Target: winged helix-turn-helix transcriptional regulator from Bacteria candidate phyla

Target sequence: MMRASKNLANIKREITDSEAVKACARRHGTIGDPTAMKICYLFRHYPELSVGQIAELVSISISAASRQLKKLKKADILSSSKDAQTVYYTMQSNEFTKSLLNELGVSK

Starting minibinder sequence: SEEEERAATRLLVRGFLAYMGSGESPREFYERARRLLRERFGDIPPPVAEQLERLERAFEEAEEEEAEEEENQ

Co-folded model of the target and the binder:
């Protein structure tokens, strides 16, 4: 069984077609695009992502991704680090973020 | 209790997810979430209250920053 699957195309398809994200949006009365939910959902699969990777995976502009990521960082949901000229984001580990990831994992 | 704190955290998370896709301001989210938490638990567990305040401040600050950037074009 292959364990080294880190195929971005597979993850992008999962996000695009994810009934878990759609069901979560419906349960919480989200009226608009669930972009922030999609971004947070990525961190169920990846410990660290750049702004460009997030923008590609969620199918939004880099500027839109950056704005959402800055909000999530200010809220202490994500943290960032810089490696050379690239900014990377990780989800912090605390009770709020653990509960957030659990809520996003409920597909029904 | 720890059970109460976890239940309050879940309620806050659900309110936050609803806020992220809504037209609510950060202040409106804060007031709604605070009301729901007090109705369910009476006294909001301190870690949950702190998280709620942090969310409101962070998003309020972010909105101010975006407005300033638009003015500067």
């Amino acid at each position: 069984m292959m364990r080294a699957s880190k195929n971005l195309a597979n993850i992008k398809r999962e996000i695009t077609d994810s009934e878990a994200v759609k069901a979560c949006a419906r349960r919480h009365g989200t009226i608009g695009d669930p972009t922030a939910m999609k971004i947070c959902y990525l961190f169920r699969h990846y410990p660290e992502l750049s702004v460009g990777q997030i923008a590609e995976l969620v199918s939004i502009s880099i500027s839109a991704a950056s704005r959402q990521l800055k909000k999530l960082k200010k809220a202490d949901i994500l943290s960032s680090s810089k490696d050379a000229q690239t900014v990377y984001y990780t989800m912090q580990s605390n009770e709020f973020t653990k509960s957030l990831l659990n809520e996003l994992g409920v597909s029904k | 209790s720890e059970e109460e704190e976890r239940a309050a955290t879940r309620l806050l998370v659900r309110g936050f997810l609803a806020y992220m896709g809504s037209g609510e301001s950060p202040r409106e989210f804060y007031e709604r979430a605070r009301r729901l938490l007090r109705e369910r638990f009476g006294d909001i567990p301190p870690p949950v209250a702190e998280q709620l305040e942090r969310l409101e401040r962070a998003f309020e600050e972010a909105e101010e920053e975006e407005a300033e950037e638009e003015e500067n074009q």

All structures and effects on binding described here were computed, and none was measured.

## Design 1

T9->N + V13->I + L55->I + E65->G altered both contacting helices of the binder. T9, V13 and L55 had touched target F96, V13 also reached S99, L100 and E103, and E65 formed a salt bridge with target K74.

This yielded a binder predicted to grip far less firmly than the baseline, the best design so far and here the starting sequence. No reliable pose emerged, so no single replacement could be blamed, and all were dropped.

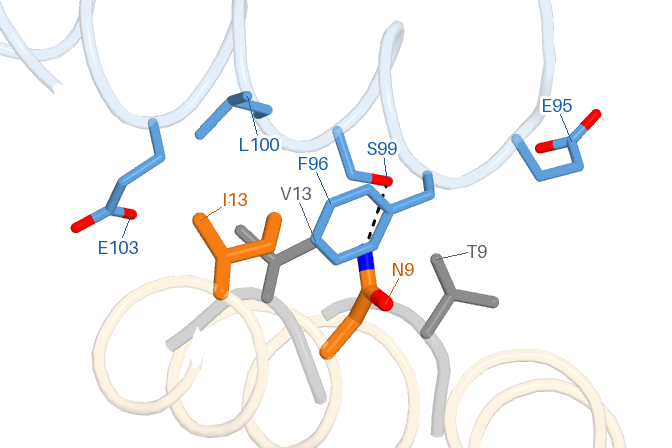
V13->I and T9->N near target F96, S99 and L100, with old side chains gray, new ones orange and target residues blue. In every panel, a dashed line is a polar contact in that particular model; the text counts only contacts that most of the models share.

## Design 2

R54->K + L55->I changed neighbors on binder helix 3. R54 had rested against target A75 and D76, and L55 against F96.

The complex showed improved predicted binding and became the baseline. Both positions kept their partners, and K54 added a salt bridge to D76. The shorter lysine may have placed its charge better, although I55 could also have contributed.

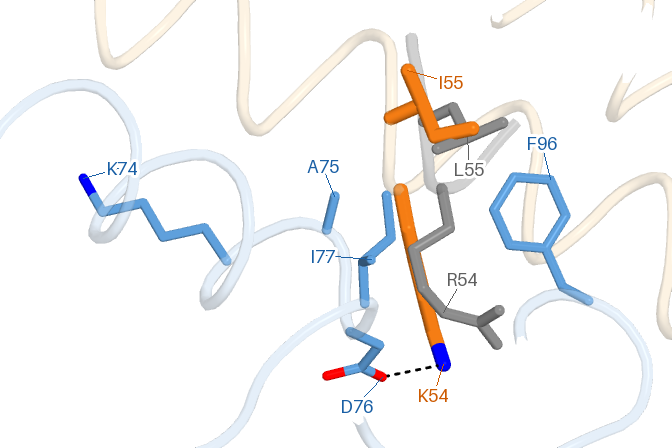
R54->K and L55->I with target A75, D76 and F96.

## Design 3

T9->W + G21->R enlarged two helix 1 residues. T9 had touched target F96, while G21 made a backbone hydrogen bond to G32 in a target loop.

The model suggested essentially unchanged binding, so the baseline stood. W9 covered target E95 and F96, and R21 traded the backbone bond for a salt bridge to D33 and packing on P34 and M37. Binder L17 and E66 each lost a contact, so gains and losses may have canceled.

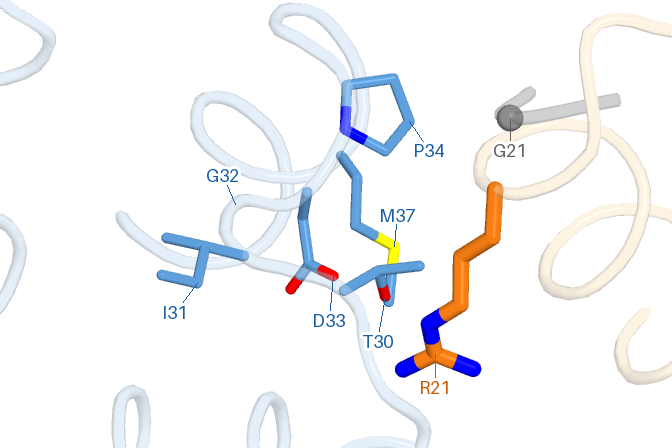
G21->R with target G32, D33, P34 and M37.

## Design 4

In L17->N + Q51->Y + F59->Q + E65->D, the helix 1 leucine had contacted target H28, T30, M37, L100 and E103. On helix 3, Q51 had touched target F96 and hydrogen-bonded to the A75 backbone, F59 lay against K71, and E65 paired with K74.

The binder appeared to bind far less tightly, with no dependable predicted pose, and was discarded. Putting polar asparagine against methionine and leucine was one plausible cost among several.

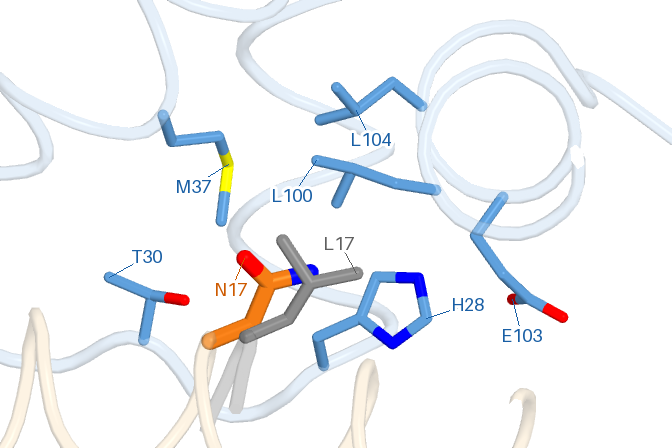
L17->N, overlaid on the earlier pose, near target H28, M37 and L100.

## Design 5

A18->V + A58->P replaced two alanines. A18 on helix 1 had grazed target H28, and A58 on helix 3 sat against K74 and A75.

The prediction was for worse binding, and neither replacement was kept. The binder shifted, losing the G21 backbone bond, with V18 only brushing target H28 and I31 and P58 brushing K74. Proline lacks the amide hydrogen that a helix needs and may have distorted helix 3.

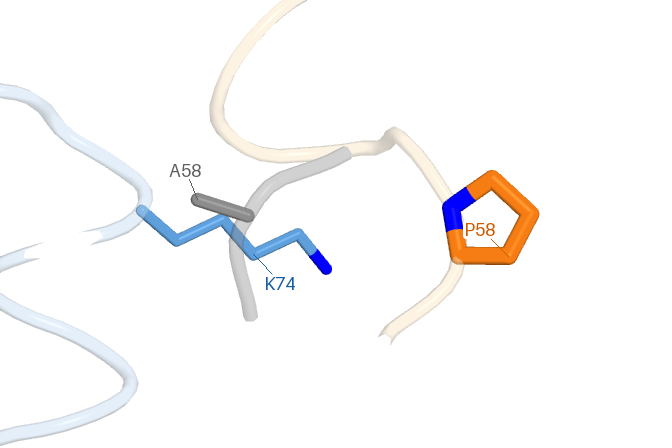
A58->P by target K74, with the old binder overlaid on the new pose.

## Design 6

V13->L + A58->I added bulk to both helices. V13 had nestled among target F96, S99, L100 and E103, and A58 against K74 and A75.

The resulting binder was predicted to hold far less firmly and was set aside. It could not be placed with confidence. Either site may have lacked room for a larger side chain.

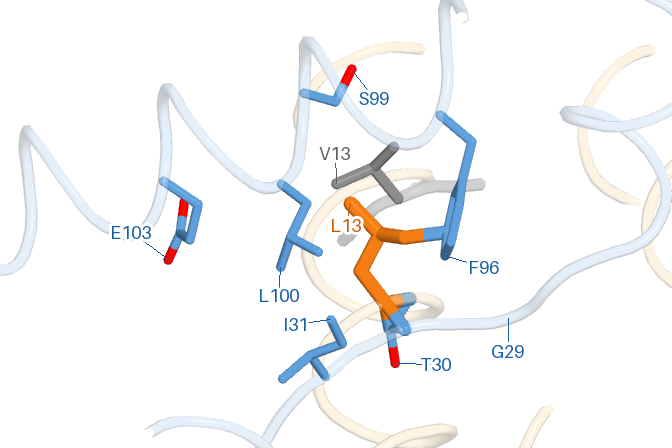
V13->L among target F96, S99, L100 and E103.

## Design 7

R14->S + L17->I lay on helix 1. R14 had touched target H28 and formed a salt bridge with E103, while L17 contacted H28, T30, M37, L100 and E103.

Computed binding was impaired, leaving the baseline in place. S14 hydrogen-bonded to target H28, and I17 reached C24 while keeping H28, M37 and L100. Neither engaged E103, and the backbone bonds to target T30 and G32 disappeared, which probably outweighed the gains.

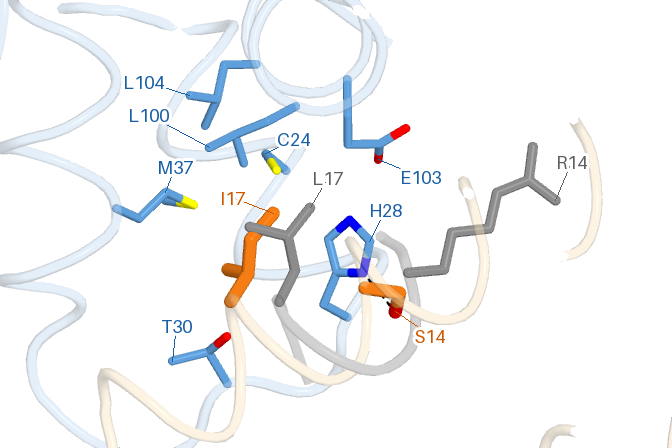
L17->I and R14->S with target C24, H28, M37 and E103.

## Design 8

V13->I + E65->R changed the valine beside target F96 and L100 and reversed the charge facing target K74.

The modeled complex indicated much looser binding, and the pair was dropped. I13 kept the valine's partners, but R65 found no lasting contact, the pose moved, and binder R14 lost its bridge to target E103. Repulsion from K74 or crowding at position 13 could have been responsible.

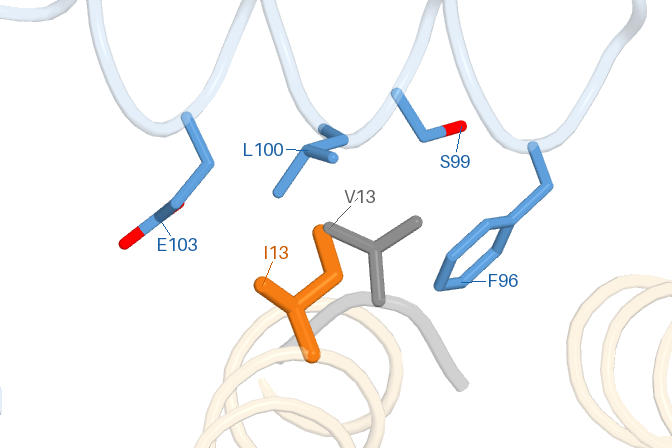
V13->I with target F96, S99, L100 and E103.

## Design 9

E5->T + E61->Y removed two acidic residues. E5 on helix 1 had only skimmed target E95, whereas E61 on helix 3 formed a salt bridge with K74.

The binder appeared to bind less tightly in the model and was not retained. T5 made no stable contact. Y61 leaned on target K74 but offered no negative charge, and binder E65 also lost its bridge, suggesting that this lysine was better served by carboxylates.

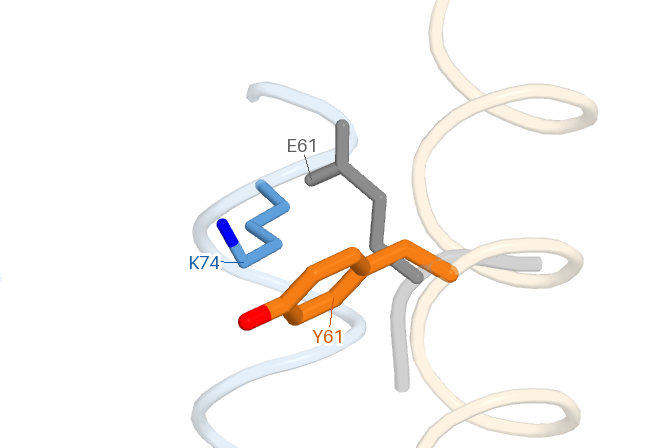
E61->Y beside target K74.

## Design 10

G21->R + E60->H replaced the glycine bonded to the target G32 backbone and a helix 3 glutamate with no lasting target contact.

The binder was predicted to bind better and became the baseline. The contacts did not explain this: R21 merely grazed target M37, and H60 stayed off the interface. Greater helix stability or a less negative overall charge may have mattered, though G21->R had brought no net gain alongside T9->W in design 3.

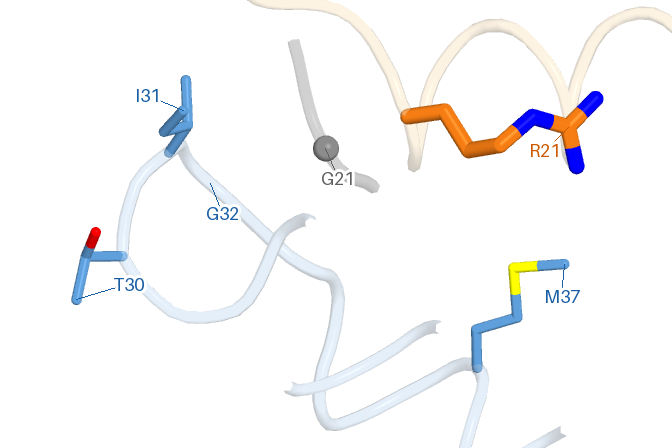
G21->R near target G32 and M37.

## Design 11

T9->W + M20->L + S25->T + E71->A spanned the binder. On helix 1, T9 had touched target F96, and M20 touched P34, A36 and M37. Binder S25, in a loop, and E71, on helix 3, had no steady partners.

This gave a firmer predicted grip, and all four were carried into the baseline. W9 spread over target E95 and F96, L20 kept A36 and M37, and binder T25 and A71 remained uninvolved. The broad indole may have buried more surface, but its contribution was not isolated.

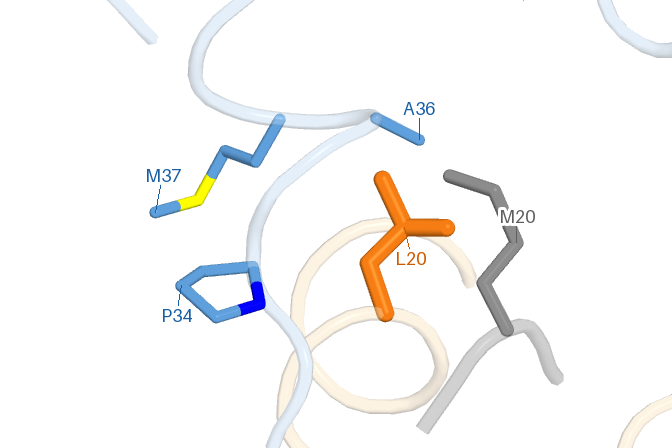
M20->L with target P34, A36 and M37.

## Design 12

W9->T + R21->G + K54->R + H60->E restored four starting residues. W9 had covered target E95 and F96, R21 touched M37, K54 paired with D76, and H60 had no partner.

The complex showed weaker predicted binding, so the baseline held. T9 touched only target F96, G21 regained backbone bonds to I31 and G32, R54 also bridged to D76, and E60 stayed free. The reverted residues apparently helped as a group, and the D76 bridge did not require lysine.

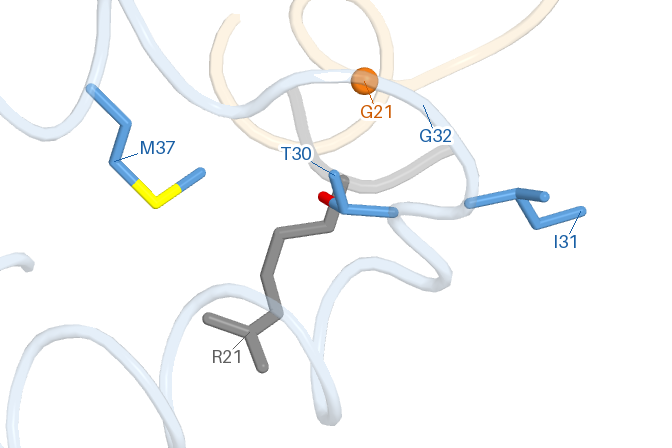
R21->G near target I31, G32 and M37.

## Design 13

W9->V + L20->I put beta-branched residues into helix 1. W9 had lain on target E95 and F96, and L20 on A36 and M37.

Modeling pointed to looser binding, and both were rejected. I20 kept the same partners, but V9 reached only target E95. Lost coverage of F96 was a likely cause, perhaps compounded by the lower helix propensity of beta-branched residues.

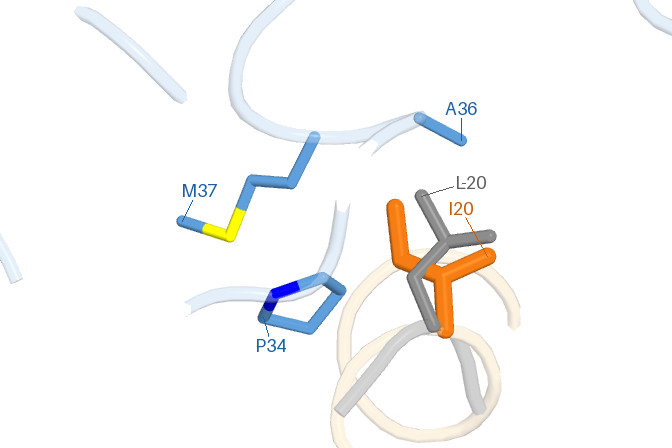
L20->I with target A36 and M37.

## Design 14

L12->A + E66->R changed a helix 1 leucine touching target F96 and a helix 3 glutamate that skimmed target R67.

The binder appeared to bind about as tightly in the prediction, and the baseline stayed. Neither new residue held a contact, while binder E69 gained a salt bridge to target R67. Either L12 contributed little or the new bridge offset its loss.

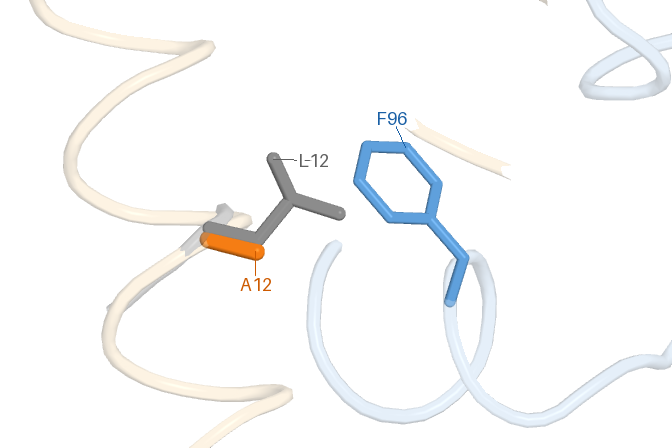
L12->A beside target F96.

## Design 15

W9->I + L12->F changed two helix 1 residues that shared target F96, with W9 also covering E95.

The binder was expected to bind far worse and was dropped. F12 touched target F96, but I9 reached only E95, like V9 before it. An aromatic ring at position 12 apparently did not replace the tryptophan, although these small contact changes hardly explained the size of the loss.

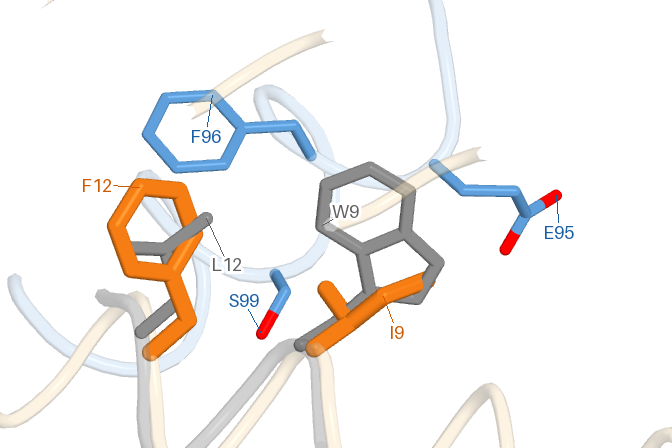
W9->I and L12->F with target E95, F96 and S99.

## Design 16

K54->Y + I55->H put rings on helix 3, where K54 had paired with target D76 and I55 had packed against F96.

The predicted grip was far weaker, with no trustworthy pose, and the baseline remained. Tyrosine could not supply a positive charge for the aspartate, and polar histidine may have suited the phenylalanine poorly.

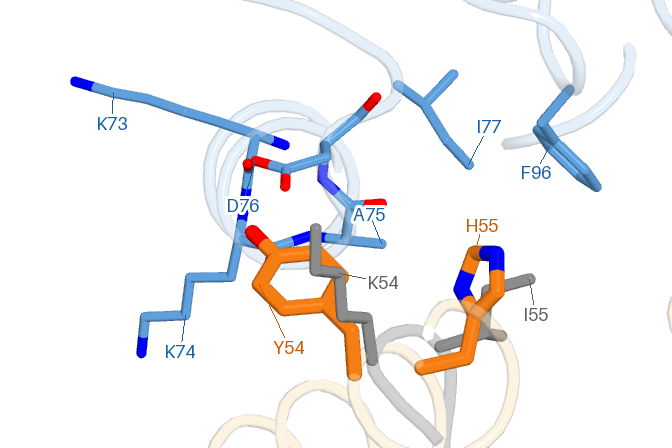
I55->H and K54->Y, overlaid on the earlier pose, near target D76 and F96.

## Design 17

F59->L + E61->G trimmed two helix 3 residues. F59 had lain along target K71, and E61 formed a salt bridge with K74.

Computed binding was severely impaired, and the pair was discarded. No convincing pose was found. Glycine removed a charge and may have loosened the helix, while leucine offered less surface to the lysine.

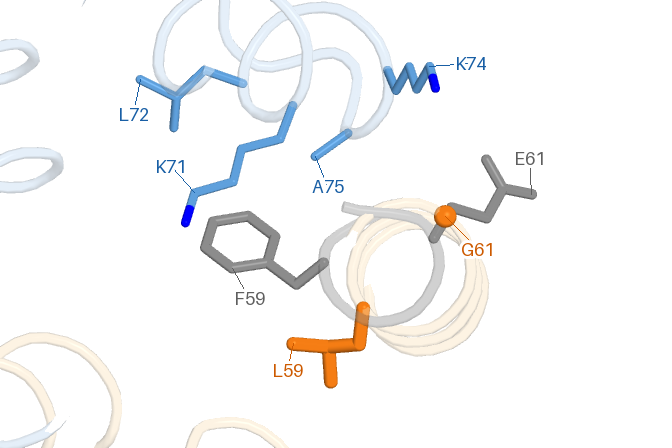
F59->L and E61->G, overlaid on the earlier pose, near target K71 and K74.

## Design 18

R14->H + A58->L replaced the helix 1 arginine paired with target E103 and the helix 3 alanine against K74 and A75.

The model suggested much looser binding, without a reliable pose, and neither was kept. Histidine, shorter and mostly neutral, probably could not sustain the salt bridge, and leucine may have crowded the target helix.

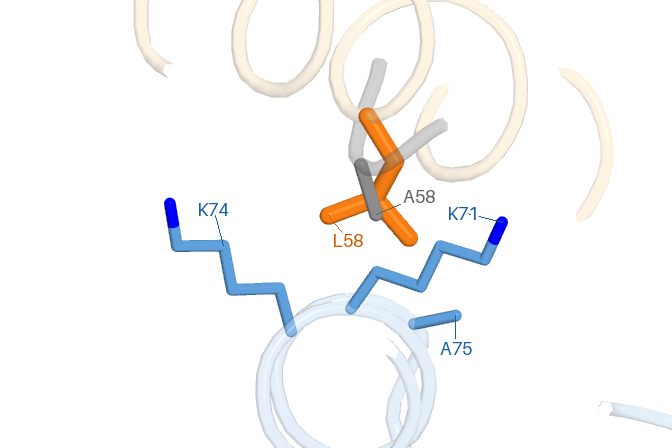
A58->L, overlaid on the earlier pose, near target K74 and A75.

## What the predictions favored

Design 11 was the best overall, with a confidently modeled interface and far better predicted binding than the start. It carried T9->W + M20->L + G21->R + S25->T + R54->K + L55->I + E60->H + E71->A.

Final sequence: SEEEERAAWRLLVRGFLAYLRSGETPREFYERARRLLRERFGDIPPPVAEQLEKIERAFHEAEEEEAEEEANQ

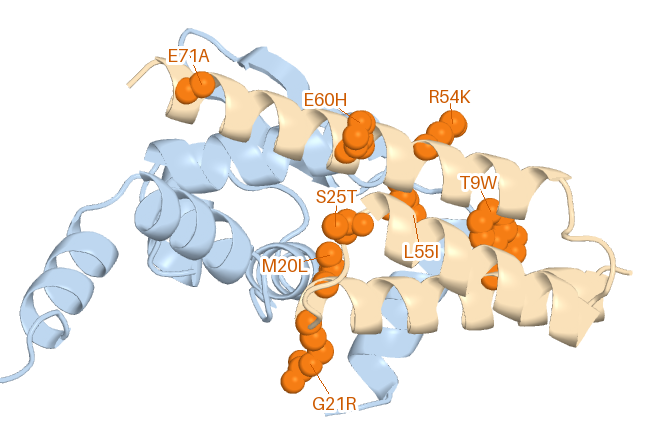
The final complex, with the target pale blue, the binder pale orange and side chains differing from the start as orange spheres.

Replacements always came in groups, so preferences at single positions remained inferences. The predictions favored nonpolar coverage of target F96 by binder W9, V13, F16 and I55, with Q51 alongside and L12 seemingly dispensable. Binder L17 and L20 continued that surface over target A36, M37, L100 and L104, and F59 lay along K71.

Around this core, they favored complementary charges: binder R14 for target E103, a basic residue at 54 for D76, and glutamates at 61 and 65 for K74. The modeled results argued against enlarging binder V13 or A58, shrinking W9, making positions 17 or 55 polar, breaking those salt bridges, or putting proline or glycine into helix 3.